# Nanobody replacements against ribosomal protein uL24

The target is the bacterial large ribosomal subunit protein uL24.

Target sequence: MARLKSGDTVEVISGAEKGKRGKVLNVDLGSGRVTVQGVNMVYKHLRKSQKHPQGGRIQLESGVDISNVMLIDPKDGKPTRVRMEIDGNGKKVRVSSRSGEPV

Starting nanobody, numbered sequentially along the chain: EVQLVESGGGVVQPGRSLRLSCAASGFTISKYNMHWVRQAPGKGLEWIGNINLLGATLYNPSLKSLVTISRDDSTNTLYLQMNSLRAEDTAIYYCARIDYGLGPDDDPNASWGKGTLVTVSS

Predicted complex (target, then binder):
Amino acid sequence: MARLKSGDTVEVISGAEKGKRGKVLNVDLGSGRVTVQGVNMVYKHLRKSQKHPQGGRIQLESGVDISNVMLIDPKDGKPTRVRMEIDGNGKKVRVSSRSGEPV
Amino acid sequence: EVQLVESGGGVVQPGRSLRLSCAASGFTISKYNMHWVRQAPGKGLEWIGNINLLGATLYNPSLKSLVTISRDDSTNTLYLQMNSLRAEDTAIYYCARIDYGLGPDDDPNASWGKGTLVTVSS
Repeated sequence: MARLKSGDTVEVISGAEKGKRGKVLNVDLGSGRVTVQGVNMVYKHLRKSQKHPQGGRIQLESGVDISNVMLIDPKDGKPTRVRMEIDGNGKKVRVSSRSGEPV
Repeated sequence: EVQLVESGGGVVQPGRSLRLSCAASGFTISKYNMHWVRQAPGKGLEWIGNINLLGATLYNPSLKSLVTISRDDSTNTLYLQMNSLRAEDTAIYYCARIDYGLGPDDDPNASWGKGTLVTVSS
């Protein structure tokens, strides 16, 4: 069950990147990793191919373990757990456990 | 079929500005991390920068003051603006779509254009 979506604002709550915030770029449920804008920046090497015979390197966000990030409560700006609620139209909505506000 | 076609290259004088275009088809450009990369004669690929799906840009620090990456979602086109061009900016310029979620050793050449040549010459 995917609780994070692209565009969500999260904070890294453990590890070398602890305390950094950014927007979610990609969630990979199969590996349990999330890519967060500006977090865990690495250089990846471009491998040689017919189109790129010299190779090289690029800089991009590397994934972090999804358990190492938490969503930010929109009301108080602090990391929060979330729960799913059903709105008046029967649609699932994700809300902050801290404030009850949609996130 | 994913395709990327660069254009706008040519011969320009030093100190001039040039805007390169990358027309994308087969996918929606705003849903991906799009990059510009260049290769000068006899050298390896040099990363210029990217624009992510949220519209935020990141640049190679050595080029940051000289380049601007943007996109036009209505025409599905990526742009590279280059200012104050120098002879050392002579290179083939490529745009690329590099997917998020790649492992450390994954091949990042999933979708690349053919490139457009920029020659900065007096």

Every structure and every effect on binding described here comes from computation rather than experiment.

## Step 1: Tryptophan in place of Gly103

Q: What happens with tryptophan in place of Gly103, in the binder's CDR3 loop?

A: The variant is predicted to bind worse than the start, which remains the running best. Neither can be placed reliably on the target, so contacts cannot tell us why the bulky ring does poorly.

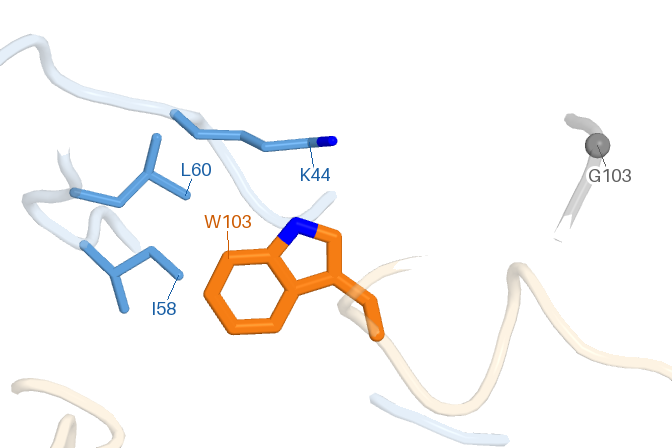
Tryptophan (orange) in place of Gly103 (gray) near target Lys44, Ile58 and Leu60 (blue), with the old binder laid onto the new pose. Each close-up shows one of several predicted models, with close polar atoms joined by dashes; only those that persist from model to model count as bonds in the text.

## Step 2: Proline in place of Ile98, glutamate in place of Pro104

Q: Suppose CDR3 takes proline in place of Ile98 and glutamate in place of Pro104?

A: This is expected to be a weaker binder. Relocating a proline changes where the backbone is constrained, but with no dependable pose we cannot trace the loss to either replacement.

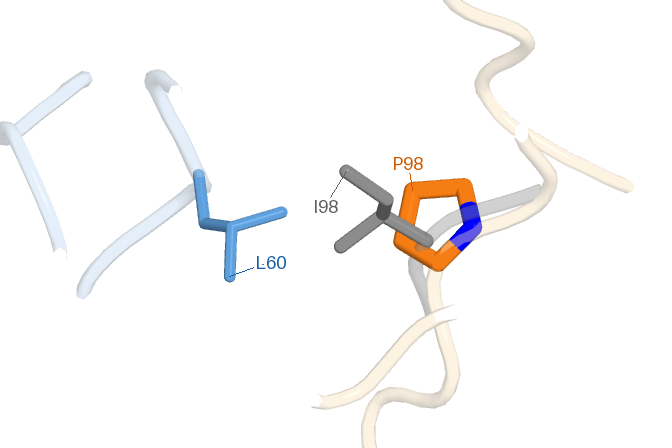
Proline in place of Ile98 near target Leu60, with the old binder laid onto the new pose.

## Step 3: Proline in place of Gly103

Q: How about proline in place of Gly103, stiffening CDR3?

A: It is predicted to bind worse. The starting loop may need glycine's flexibility, which would also fit step 1, though the docking is too uncertain to check.

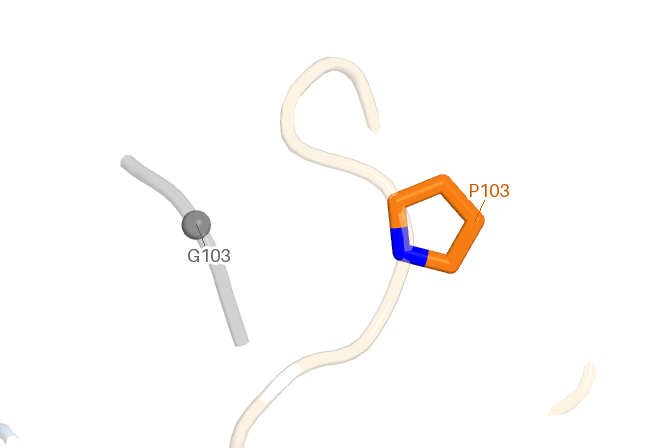
Proline in place of Gly103, with the old binder laid onto the new pose and no target residue close enough to draw.

## Step 4: Arginine in place of Tyr100

Q: What does arginine in place of Tyr100 do in CDR3?

A: Trading the aromatic ring for a positive charge is expected to make a weaker binder. There are still no trustworthy contacts to explain it.

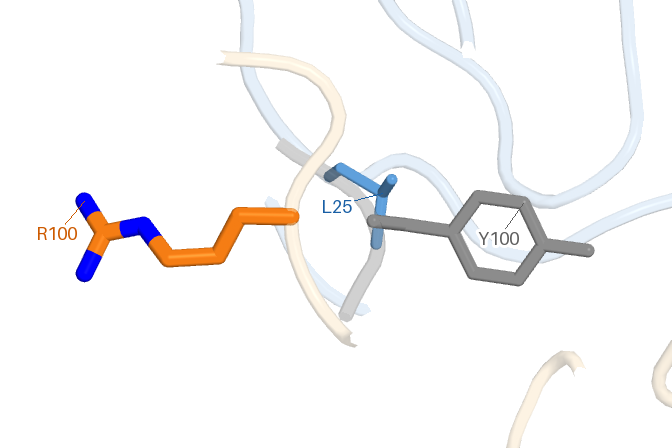
Arginine in place of Tyr100 near target Leu25, with the old binder laid onto the new pose.

## Step 5: Threonine in place of Leu53

Q: Does threonine in place of Leu53, in CDR2, make a difference?

A: Predicted binding is about the same. The smaller, more polar side chain leaves the pose unresolved, and the start stays the running best.

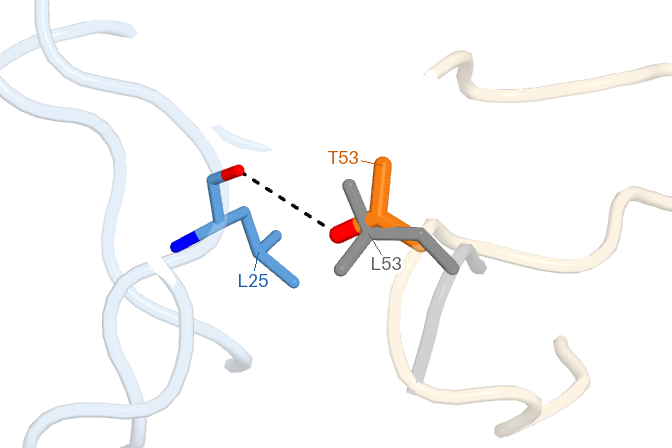
Threonine in place of Leu53 near target Leu25.

## Step 6: Valine in place of Ile98, histidine in place of Asn109

Q: What if CDR3 has valine in place of Ile98 and histidine in place of Asn109?

A: The pair is predicted to bind better and becomes the running best. A credible pose now emerges, with binder Val98 against the target's hydrophobic Leu46 and Ile58, a natural setting for a nonpolar side chain. Binder His109 makes no consistent target contact. It could act through the loop's shape, so we cannot credit valine alone.

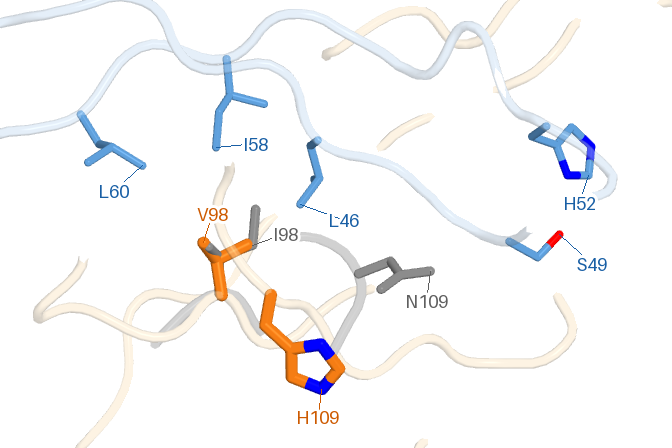
Valine in place of Ile98 and histidine in place of Asn109, with target Leu46, Ser49, His52, Ile58 and Leu60.

## Step 7: Isoleucine in place of Val98, serine in place of Asp107

Q: How does CDR3 respond to isoleucine in place of Val98 plus serine in place of Asp107?

A: The design is predicted to bind worse. Val98 lies against target Leu46 and Ile58 in the running best, and Asp107 against target His45, whereas the variant has no settled pose. Either replacement could be responsible.

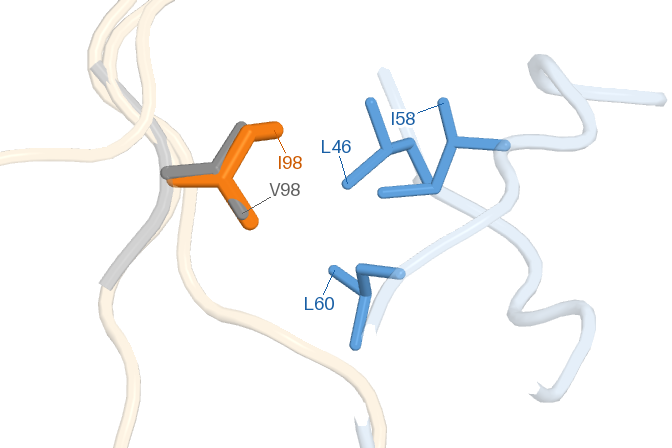
Isoleucine in place of Val98 near target Leu46, Ile58 and Leu60.

## Step 8: Methionine in place of Asn33, valine in place of Asn52

Q: What about methionine in place of Asn33 in CDR1, with valine in place of Asn52 in CDR2?

A: A weaker binder is expected. Beforehand, Asn33 grazes target Leu60 and Asn52 rests on target Leu25; afterwards, the placement is uncertain. Nearby leucines evidently do not guarantee that more hydrophobic side chains will help.

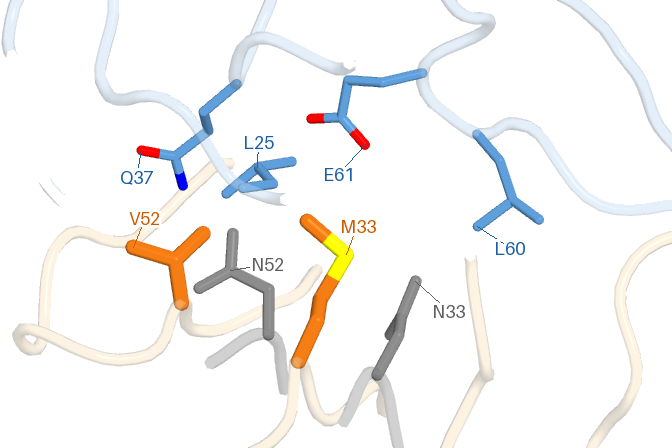
Methionine in place of Asn33 and valine in place of Asn52, with target Leu25, Gln37, Leu60 and Glu61.

## Step 9: Asparagine in place of Gly101, methionine in place of Ala110

Q: What comes of asparagine in place of Gly101 and methionine in place of Ala110, both in CDR3?

A: This variant is predicted to bind worse. Gly101 only brushes target Asp28, as Ala110 does target Leu46. The larger side chains might crowd the loop, but there is no reliable pose to show it.

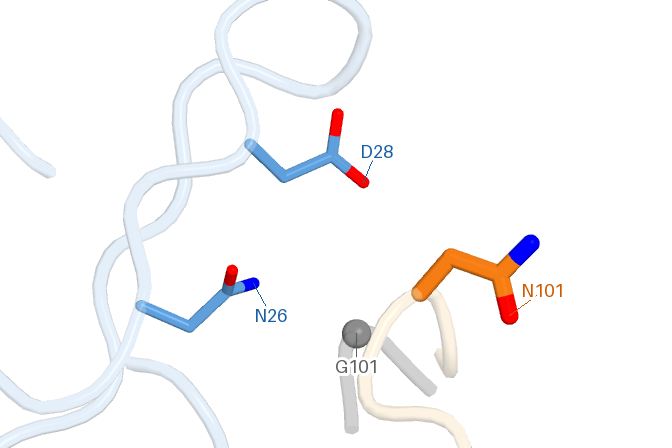
Asparagine in place of Gly101 near target Asn26 and Asp28.

## Step 10: Asparagine in place of Leu54, arginine in place of Gly101

Q: Where do asparagine in place of Leu54 in CDR2 and arginine in place of Gly101 take us?

A: The result is expected to be a far weaker binder. Leu54 sits against target Lys23 and Leu25, and polar asparagine may give up that packing. One could imagine Arg101 pairing with target Asp28, but the variant has no clear docking to support that idea or separate the two effects.

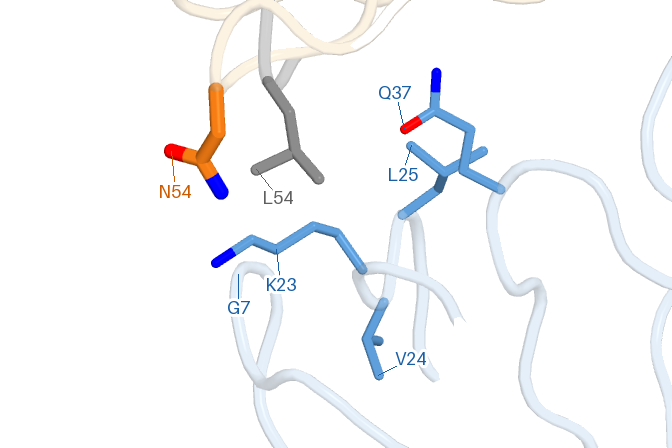
Asparagine in place of Leu54 near target Gly7, Lys23, Val24, Leu25 and Gln37.

## Step 11: Arginine in place of Gly103

Q: And arginine in place of Gly103, by itself?

A: It is predicted to bind far worse. The backbone of Gly103 hydrogen-bonds to target Lys44, and with arginine the pose becomes doubtful. In this arrangement of CDR3, arginine may strain the backbone or bring a positive charge too near that lysine.

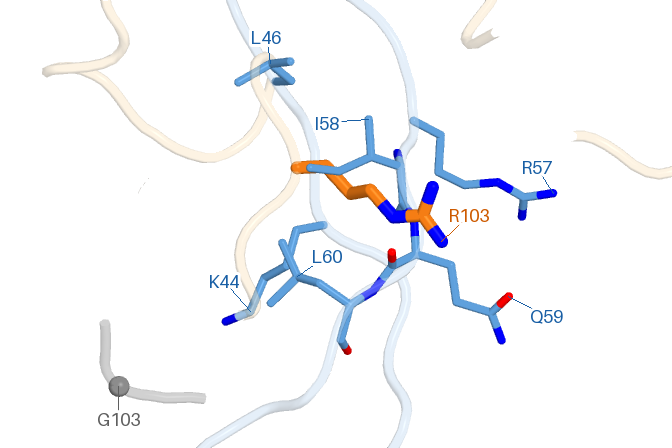
Arginine in place of Gly103 near target Lys44, Leu46, Arg57, Ile58 and Leu60, with the variant laid onto the earlier pose.

## Step 12: Aspartate in place of Leu54, valine in place of Gly101

Q: What would you guess for aspartate in place of Leu54 and valine in place of Gly101?

A: The combination is expected to be a weaker binder. Its contacts are unresolved, but like step 10 it removes the leucine that meets target Lys23 and Leu25. Hydrophobic packing may matter more there than a charge opposite the lysine, although valine, replacing a glycine that skims target Asp28, could also contribute.

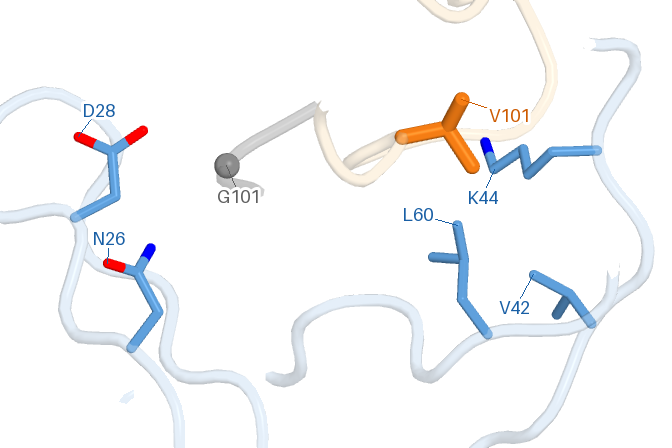
Valine in place of Gly101 near target Asn26, Asp28, Val42, Lys44 and Leu60, with the variant laid onto the earlier pose.

## Step 13: Glutamine in place of Asp107, methionine in place of Ala110

Q: How do glutamine in place of Asp107 and methionine in place of Ala110 fare in CDR3?

A: With both, the nanobody is predicted to bind worse. Asp107 leans on target His45 and Ala110 just reaches target Leu46. Longer side chains may fit poorly here, but the variant cannot be positioned well enough to say.

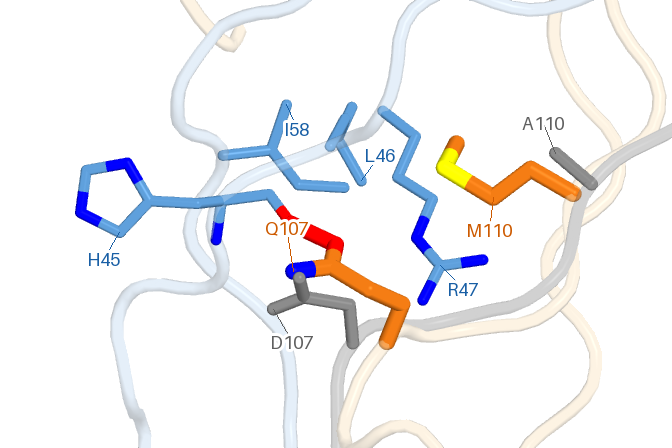
Glutamine in place of Asp107 and methionine in place of Ala110, with target His45, Leu46, Arg47 and Ile58.

## Step 14: Phenylalanine in place of Leu53

Q: What does CDR2 make of phenylalanine in place of Leu53?

A: It is expected to give a weaker binder, so the step 6 design remains the running best. Leu53 nestles against target Leu25, while the variant lacks a convincing pose. A rigid ring may be too large here, which would fit the neutral result for small threonine in the starting design.

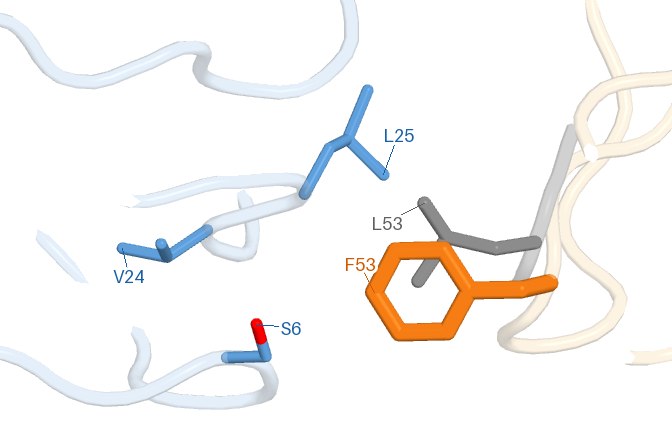
Phenylalanine in place of Leu53 near target Ser6, Val24 and Leu25.

## Step 15: Proline in place of Gly101

Q: What happens with proline in place of Gly101?

A: The design is predicted to bind better and becomes the running best. Where glycine hardly meets target Asp28, proline packs against target Leu60, Glu61 and Ser62 and makes a backbone-to-backbone hydrogen bond with target Gly63. Its ring may hold CDR3 in a suitable shape, a constraint that asparagine, arginine and valine lack.

The interface shifts elsewhere too. Binder framework Leu45 gains packing with target Arg47 and Lys48 and a backbone hydrogen bond with target Gln54. Binder Trp47 and Leu58 lose their packing with target Gln59, as does binder Asn52 with target Leu25.

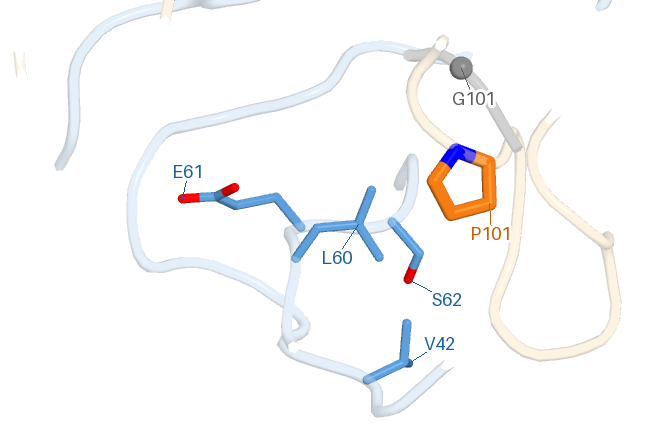
Proline in place of Gly101 near target Val42, Leu60, Glu61 and Ser62, with the old binder laid onto the new pose.

## Step 16: Isoleucine in place of Val98

Q: What about isoleucine in place of Val98, on its own?

A: This is expected to be a stronger binder, and it is carried forward. Valine at this point rests on target Leu46; isoleucine, one carbon larger, rests on target Ile58. Binder Val37 and Leu45 pick up target Leu46, binder Pro101 gains target Lys44, and binder Tyr100 loses target Leu60.

The extra carbon may fill this hydrophobic patch more snugly. The loss in step 7 could therefore reflect the accompanying serine or the earlier loop shape.

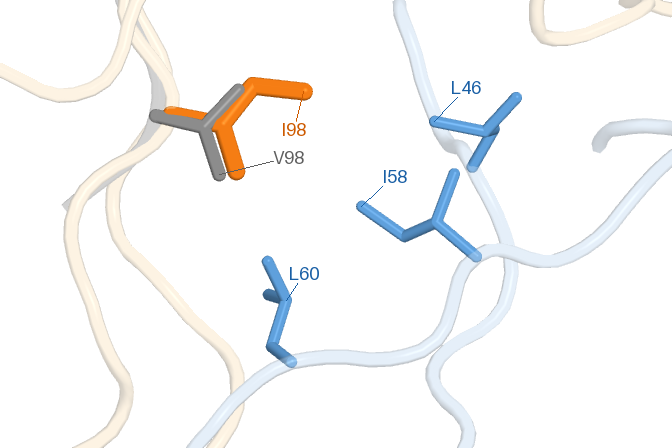
Isoleucine in place of Val98 beside target Leu46, Ile58 and Leu60.

## Step 17: Aspartate in place of Ala56, arginine in place of Gly103

Q: What do you make of aspartate in place of Ala56 in CDR2, together with arginine in place of Gly103?

A: The pair is predicted to bind better and is kept. Ala56 only grazes target Gln37, whereas aspartate hydrogen-bonds to it, as a carboxylate readily does with an amide. Gly103 lightly touches target Arg33, Ser62 and Gly63, while arginine packs against that Arg33 despite their like charges. Binder Pro101 gives up its packing with target Lys44.

Position 103 has different neighbours than in step 11, which may explain why arginine is now tolerated. Neither replacement is tested alone in this background, so neither gets sole credit.

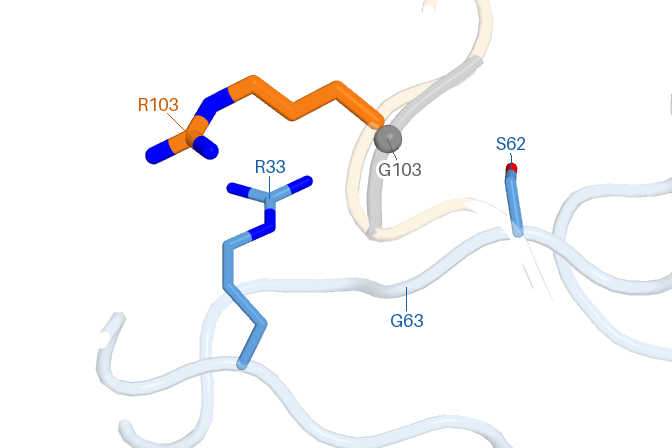
Arginine in place of Gly103 near target Arg33, Ser62 and Gly63.

## The resulting design

The step 17 design is the overall best and is predicted to bind far better than the start, with a confidently modelled interface. It differs from the start by Asp56, Pro101, Arg103 and His109.

Its sequence: EVQLVESGGGVVQPGRSLRLSCAASGFTISKYNMHWVRQAPGKGLEWIGNINLLGDTLYNPSLKSLVTISRDDSTNTLYLQMNSLRAEDTAIYYCARIDYPLRPDDDPHASWGKGTLVTVSS

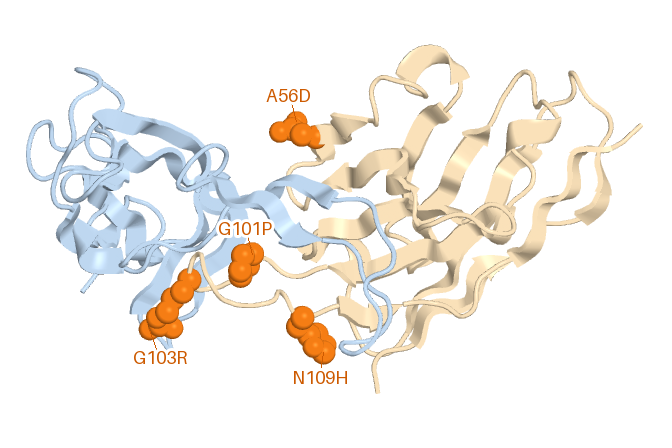
The whole complex, with the target pale blue, the binder pale orange and the side chains that differ from the start as orange spheres.

## What uL24 wants from a binder

The predictions favor a CDR3 shaped for backbone hydrogen bonding. Binder Pro101 packs against target Leu60 and Ser62, and both it and binder Leu102 bond to the backbone of target Gly63. The backbones of binder Pro104 and Asp106 engage target Lys44.

They also favor well-fitted nonpolar side chains on two patches. Binder Ile98 and framework Val37, Leu45 and Trp47 cover target Leu46 and Ile58, while binder Leu53, Leu54 and aromatic Tyr100 gather around target Leu25. Framework Tyr94 and Trp112 add aromatic packing against target Lys48, and a hydrogen-bond acceptor at binder position 56 appears to suit target Gln37.

The predictions argue against phenylalanine at binder position 53 and arginine at 100. On the less certain evidence of paired replacements, they also disfavor polar residues at 54, replacing Asp107, and methionine at 110. Positions 98 and 103 call for judgment in context, since the same residue appears in both weaker and stronger predicted binders.